User: The target is a tyrosine specific protein phosphatases domain-containing protein from Deinococcus.

Target sequence: MPSDNPILAPHVPDTRIHMTFAPGKKGKGTWSGTVHNRDLQTDLMRLRDTYGTTHLITLVEDFELADLQIPHLRKETLSLGMEHLHFPITDLSVPDDLDAFEGFVEELKTTYQSGATFTIHCVGGLGRTGLLAAILLQELHGYSPEDSVVAVRAARNGTIQTKEQEQFVLGWRK

Starting minibinder sequence: QELDPSKMSDEQKTLLEWKVRVETLKAFLKAVEANGSEPYKGDKDFQKKLKKAEKVKDSKPKFPDSDLHQ

Backbone model:
């Protein structure tokens, strides 16, 4: 049966930076066996209409979109009037290509300063999502590295999942 | 586990999945530390699981208290 609970996209207070799990995700969790059965269009409409999302930022790899049964995520996002930005990061890890990632962050800074509202997601909206959100807090809102970690975790429980991810955030621009 | 999965929100399922993943991989890592890994040196699936266990060995997932009010 489809999930009845609405998608939640908490933001860091006084910012336009929201974090969530993969909209429309379906499937059985490998570790817990729990089942997600969400509706993609319903989730995306809520991000647009309730959370004001203008740009959905996707951090999962293409095979993960297939595993979650949302290979059409970009098409549906665009059809609903939002922009879609995709930067794959390996699960539990950090960006592999630092130059490409720095370029992506500069694109995001320009987009945000033009008035965009971001919703960032990976599979669970925790590790990779928290990593990028924390870096944007440093780049756009003057957070120290340490404060950026505290802020994303306060806004969304469990963000930044691994020590490697935490150290990447703490070492950003150092 | 104590929560009924049929009553869990997708947010609770997300946190549970992460918690169980960390617990399972830590138990695996502890078993590898006790028994060694040399017999599995060429086993790709074993080595992949070991790399993931190392990535999460310091993770401390928190599963939030029930939203049933005390």

Model: All structures and binding effects here are model predictions, so experiments might show something different.

User: What happens with E17P+W18Y+K55E+V56T?

Model: This variant ranks far worse than its parent, the starting design, and cannot be placed reliably on the target. In the parent, binder Glu17 hydrogen-bonds to the target's Thr30–Ser32 loop, binder Trp18 and Val56 rest against target Leu92, and binder Lys55 pairs with target Glu164. Proline may disrupt the first helix, and the charge reversal may repel Glu164, but the edits' effects cannot be separated.

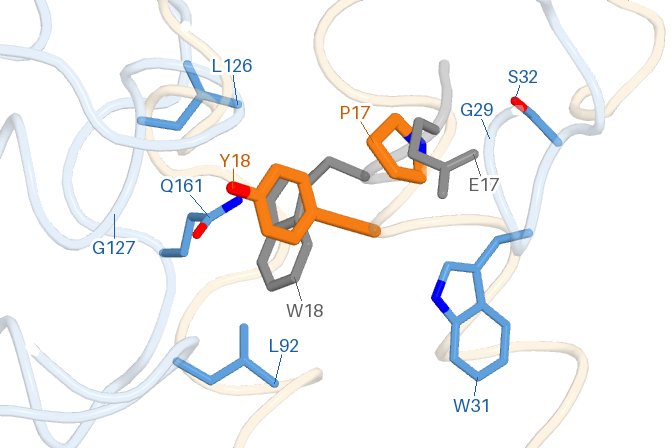
E17P and W18Y are overlaid on the parent's pose, with old side chains gray, new ones orange and target residues, including Trp31, Ser32 and Leu92, blue. Here and below, any dashes link polar atoms that lie close in one sampled model; a bond that most other predictions lack is treated as absent in the text.

User: What about D10L+K13M+R21Y+D58Y?

Model: Predicted affinity is about unchanged, and the parent stays. Binder Asp10 and Arg21 lose their salt bridges to target Arg38 and Asp91, and binder Lys13 loses its hydrogen bond to the backbone of target Val35. The binder takes another pose in which none of the new side chains holds a contact. These losses do not explain the similar ranking.

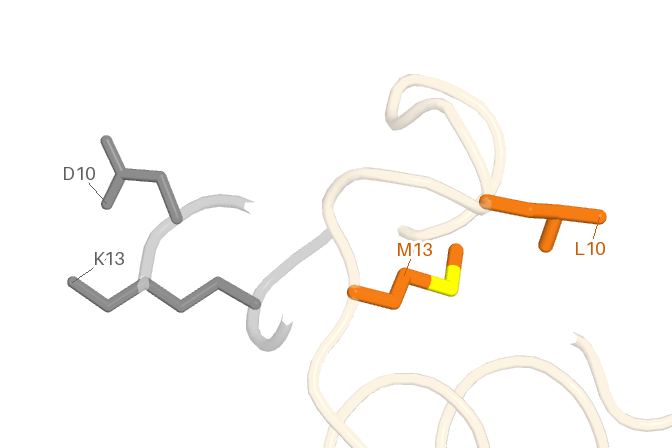
D10L and K13M are shown with the parent laid onto the variant's pose.

User: How does T24D do?

Model: It ranks about level with the parent and is not kept. Binder Thr24 lies against target Trp31, whereas aspartate finds no lasting partner, suggesting that this contact is dispensable. Binder Glu17 also trades hydrogen bonds with the backbone of target Thr30 and Trp31 for bonds to target Thr34 and His36.

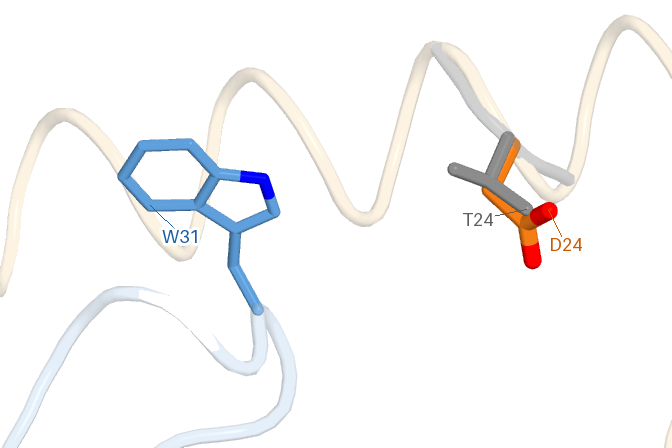
T24D is shown beside target Trp31.

User: And E11R?

Model: The edit is computed to be roughly neutral, so the parent remains. Binder Glu11 touches target Leu8 and Phe21 and forms a salt bridge with target Arg156. Arginine keeps none of this, and the pose changes. Repulsion from Arg156 could drive the move, though no clear penalty follows.

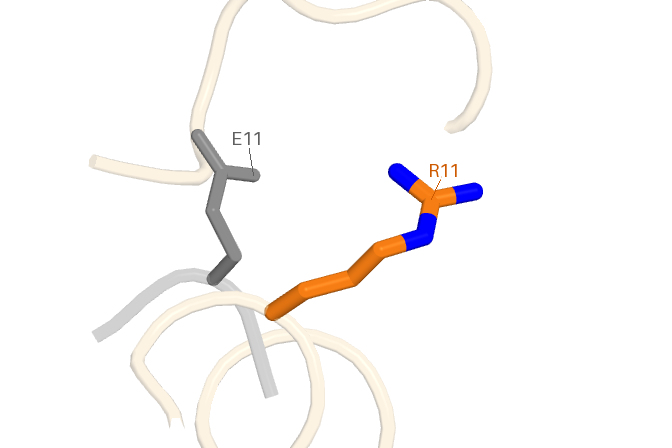
E11R is shown with the parent superimposed on the variant's pose.

User: What does E17Q do?

Model: It is predicted to strengthen binding, and this variant becomes the parent. Binder Glu17 hydrogen-bonds to the target's Thr30–Ser32 loop; Gln17 stays against target Gly29 but bonds to Thr34 and His36 in the adjoining strand. Binder Asp10 gains a hydrogen bond to target His36, and binder Lys52 and Lys55 settle against target Leu92, while binder Leu25 leaves target Trp31. A neutral amide, able to both donate and accept hydrogen bonds, may suit this arrangement.

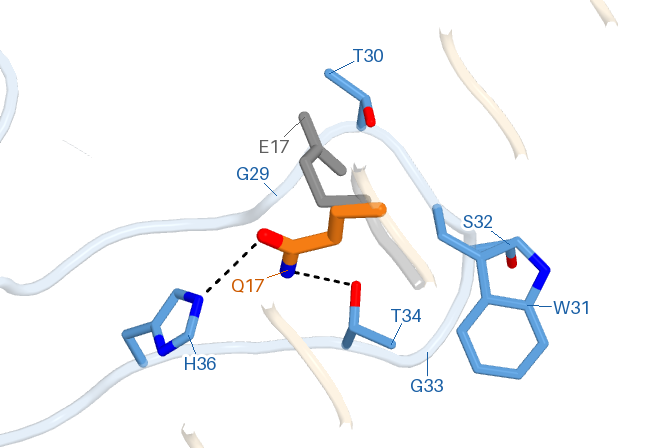
E17Q is shown with target Gly29 through Thr34 and His36.

User: How does K49R fare?

Model: Predicted affinity decreases sharply, and the E17Q parent stays. Neither lysine nor arginine at this second-helix position holds on to the target. Elsewhere, binder Ser9 and Asp10 lose their contacts with target Asn5, but nothing at the edited site explains so large a drop.

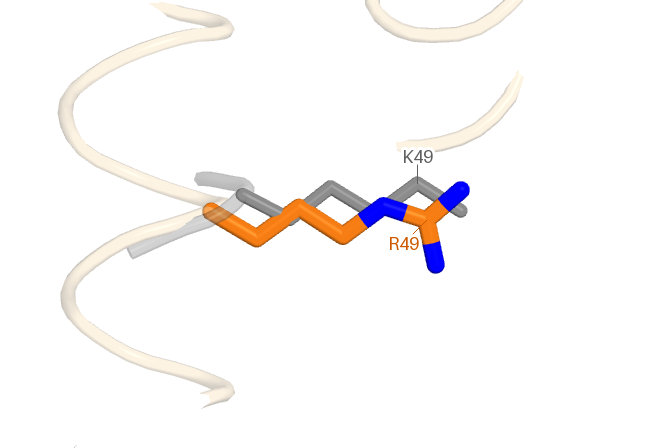
K49R is shown in close-up on the binder.

User: What about T14D+Q17E+R21M+K49R?

Model: This is a better predicted binder and becomes the parent. Binder Thr14 sits against target Gly124 and Leu126; Asp14 keeps the Gly124 contact and adds a salt bridge to target Lys25 and a hydrogen bond to target His36. The restored Glu17 again bonds to the target's Thr30–Ser32 loop. Binder position 21 gives up target Asp91 and Leu92, and its methionine joins binder Arg49 and Leu25 against target Trp31.

The new charge pair and the fuller enclosure of Trp31 plausibly outweigh the losses, which include binder Glu11's salt bridge to target Arg156. No single edit can take the credit, but K49R, so costly alone, is at least tolerated in this company.

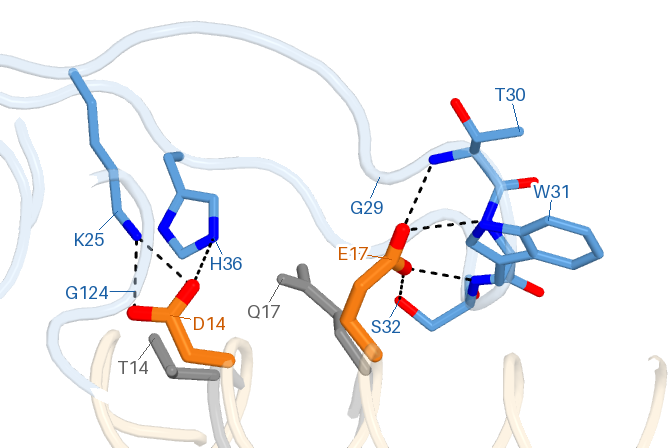
Q17E and T14D are shown with target Lys25, Gly29 through Ser32, His36 and Gly124.

User: What comes of D10P+K13Q+D14L+L25E?

Model: The variant ranks worse and is dropped. The pose shifts, and all the edited positions disengage. Replacing binder Asp10 and Asp14 removes the charges that pair with target Arg38 and Lys25, while L25E puts a charge where leucine meets target Trp31. Any of these could contribute.

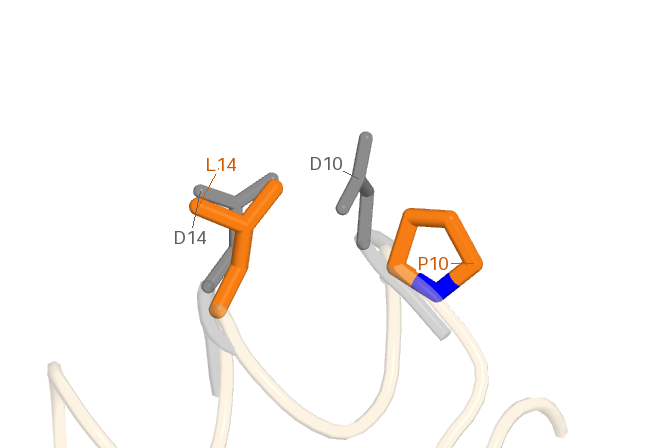
D10P and D14L are shown with the parent aligned to the variant's pose.

User: And L15M+E17T+L25T+K55R?

Model: Together they are computed to be strongly unfavorable, so the parent stays. The binder sits differently, losing the contacts of its Leu15 with target Leu126, its Leu25 with target Trp31, and its Glu17 with the loop around Trp31. Threonine is short and branches close to the backbone, so it may both fall short of these partners and suit the helix less well.

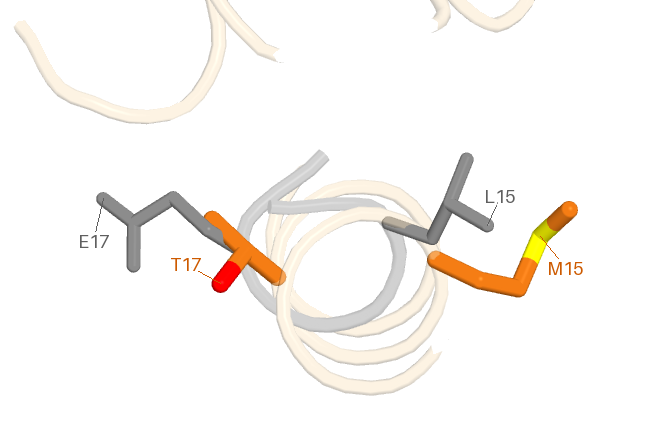
E17T and L15M are shown with the parent laid onto the variant's pose.

User: How about E17R+V20F+L25I+P64I?

Model: This is a much poorer predicted binder and is not kept. In the parent, binder Glu17, Val20 and Leu25 gather around target Trp31. The variant adopts another pose, with binder Phe20 against target Val150 and the other new residues making no persistent contact. Larger side chains may crowd the original site.

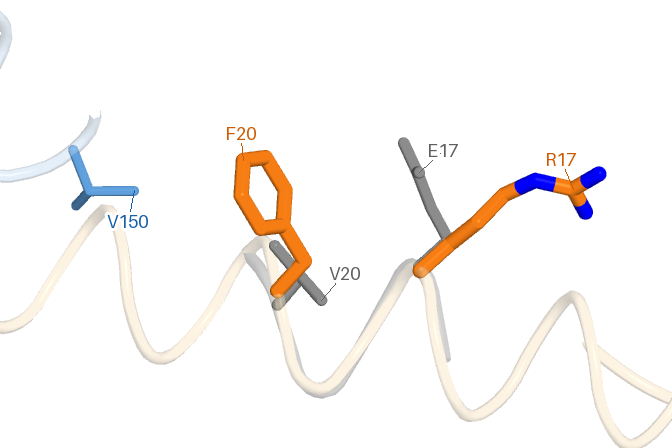
E17R and V20F are shown with target Val150, with the parent overlaid on the variant's pose.

User: What does E17R do alone?

Model: It is predicted to weaken binding greatly, and the parent stays. Binder Arg17 only grazes target Trp31, glutamate's hydrogen bonds to the loop disappear, and binder Val20 slips off target Ser32. The loop's backbone NH groups and serine hydroxyl probably favor a hydrogen-bond acceptor. Glutamate and glutamine can both accept, whereas arginine's bulky, positive side chain is a donor.

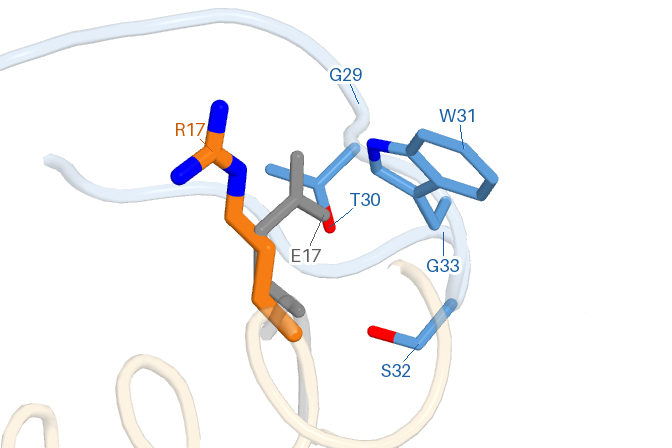
E17R is shown beside target Gly29 through Gly33.

User: What happens with S9A+L16F+E17D+S59G?

Model: The variant ranks far worse and is set aside. Binder Asp17 still bonds to target Trp31 and Ser32 but misses Gly29 and Thr30, while binder Phe16 touches Ser32 as leucine does. Binder Ala9 only brushes target Asn5, and S59G removes a hydrogen bond to the backbone of target Gln161. Binder Asp10, Glu11 and Asp14 lose hydrogen bonds too. The shorter acid at position 17 may pull the helix out of place, though it is not tested alone.

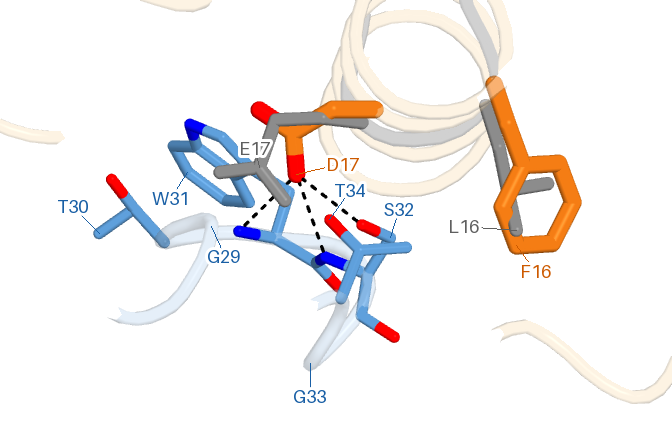
E17D and L16F are shown with target Gly29 through Thr34.

User: And D14S+V56H+D58E+P64K?

Model: Predicted affinity decreases steeply, so the parent remains. The pose changes, and none of the new residues engages the target consistently. Binder Val56, Asp58 and Pro64 make only glancing contact in the parent, so losing Asp14's bonds to target Lys25 and His36 is a plausible cause, although the other edits may contribute.

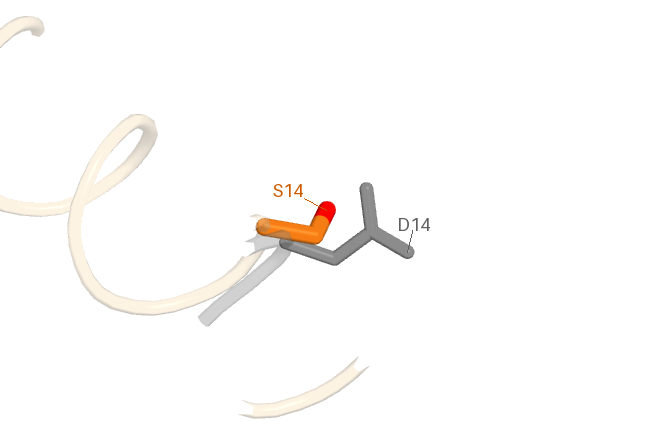
D14S is shown with the parent superimposed on the variant's pose.

User: Does K62H change anything?

Model: It ranks about the same and is not carried forward. Lysine and histidine in this binder loop both just skim target Asn157, so there seems to be little interaction to lose.

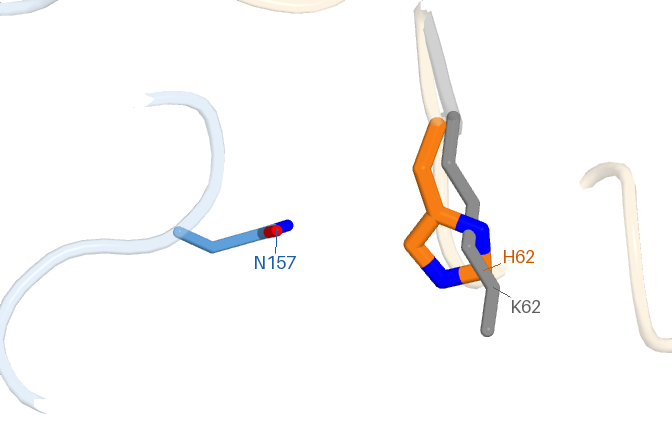
K62H is shown near target Asn157.

User: What about E11Q+D14P+L15Y+D58T?

Model: These edits are predicted to weaken binding severely and are discarded. In the altered pose, binder position 11 leaves target Asn5, Leu8 and Phe21, position 14 leaves target Lys25 and His36, and position 15 leaves target Leu126. Proline removes the negative charge and may also distort the helix, but its share of the effect is unknown.

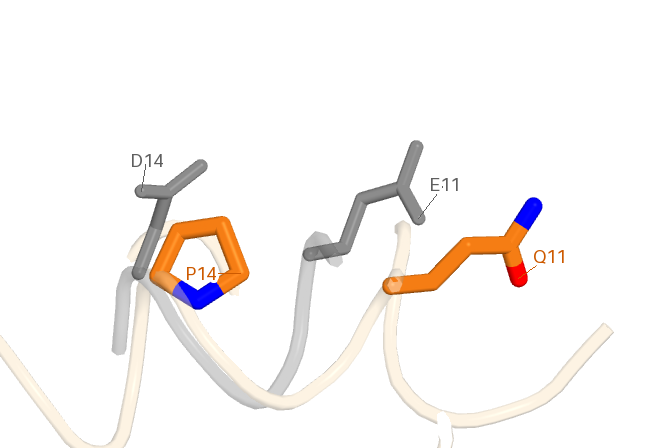
E11Q and D14P are shown with the parent aligned to the variant's pose.

User: How does W18K do?

Model: It is computed to be highly unfavorable, and the parent stays. Binder Trp18 lies against target Leu92 and Gln161. Lysine still reaches Gln161 and gains a salt bridge with target Asp91, but leaves Leu92, which binder Met21 now touches. The new charge pair apparently cannot replace the broad nonpolar surface of the indole ring.

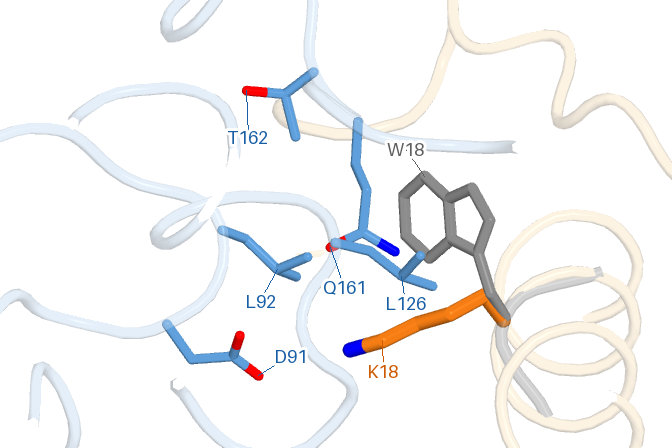
W18K is shown with target Asp91, Leu92, Leu126, Gln161 and Thr162.

User: What is the result of S9T+E11D+K13L+R49L?

Model: Predicted affinity hardly moves, so the parent is retained. Binder Asp11 exchanges hydrogen bonds to target Asn5 and Leu8 for a salt bridge with target Arg156. Binder Leu13 stays against target Thr34 and His36 without lysine's bond to Val35, and binder Leu49 mostly withdraws from target Trp31. Gains elsewhere, such as binder Met21 meeting target Leu92, may offset the losses.

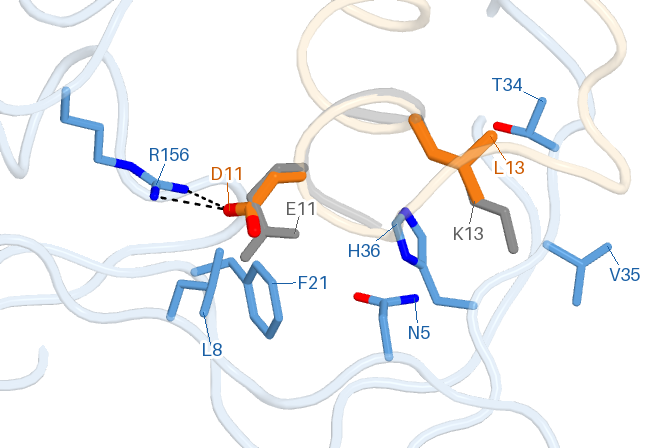
E11D and K13L are shown with target Asn5, Leu8, Phe21, Thr34 through His36 and Arg156.

User: And S9T by itself?

Model: It ranks roughly even with the parent and is not adopted. Serine and threonine both rest against target Asn5, so the added methyl group appears to offer little. Binder Val20 loses touch with target Ser32 at no evident cost.

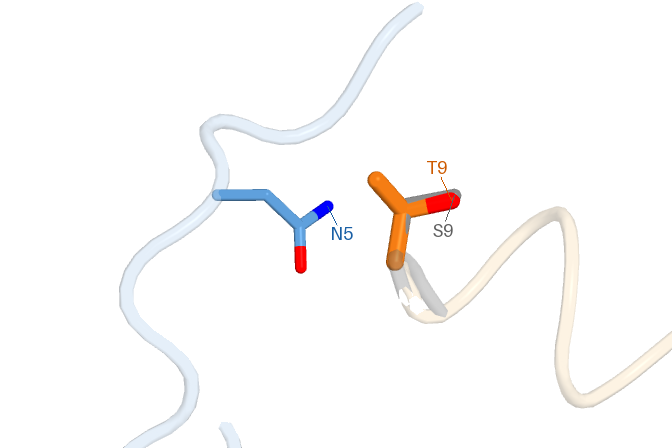
S9T is shown beside target Asn5.

User: Which design is best overall?

Model: The best is the parent formed by T14D+Q17E+R21M+K49R. Because Q17E reverses E17Q, it differs from the start only by T14D+R21M+K49R. It ranks far better than the start, and its interface is predicted with confidence.

Final sequence: QELDPSKMSDEQKDLLEWKVMVETLKAFLKAVEANGSEPYKGDKDFQKRLKKAEKVKDSKPKFPDSDLHQ

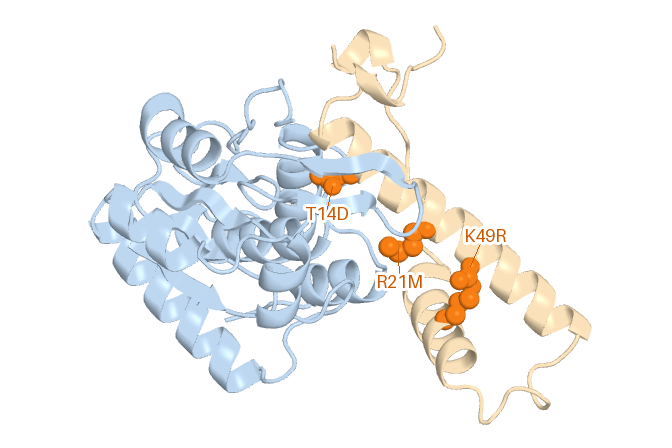
The final complex is shown with the target pale blue, the binder pale orange and the side chains changed by T14D+R21M+K49R as orange spheres.

User: What does this target want from a binder?

Model: The predictions favor an interface carried mainly by the binder's first helix. Single edits give the clearest evidence at positions 17 and 18. Position 17 suits a hydrogen-bond acceptor with enough reach: glutamine ranks better in the starting background, while glutamate grips the target's Thr30–Ser32 loop in the best design. Position 18 favors the large aromatic tryptophan over lysine against target Leu92 and Gln161.

Combined edits suggest, less directly, an aspartate at binder position 14 for target Lys25 and His36, and nonpolar side chains such as binder Val20, Met21 and Leu25 around target Trp31. Binder Asp10 pairs with target Arg38 in the best design, though its contribution is never isolated. Binder positions 9, 11, 13, 24 and 62 tolerate some change, and the effect of Arg49 depends on the accompanying edits.

The predictions argue against arginine at binder position 17 and lysine at 18. More tentatively, they also disfavor shortening residue 17, removing Asp14, making position 25 polar, or placing proline in the first helix.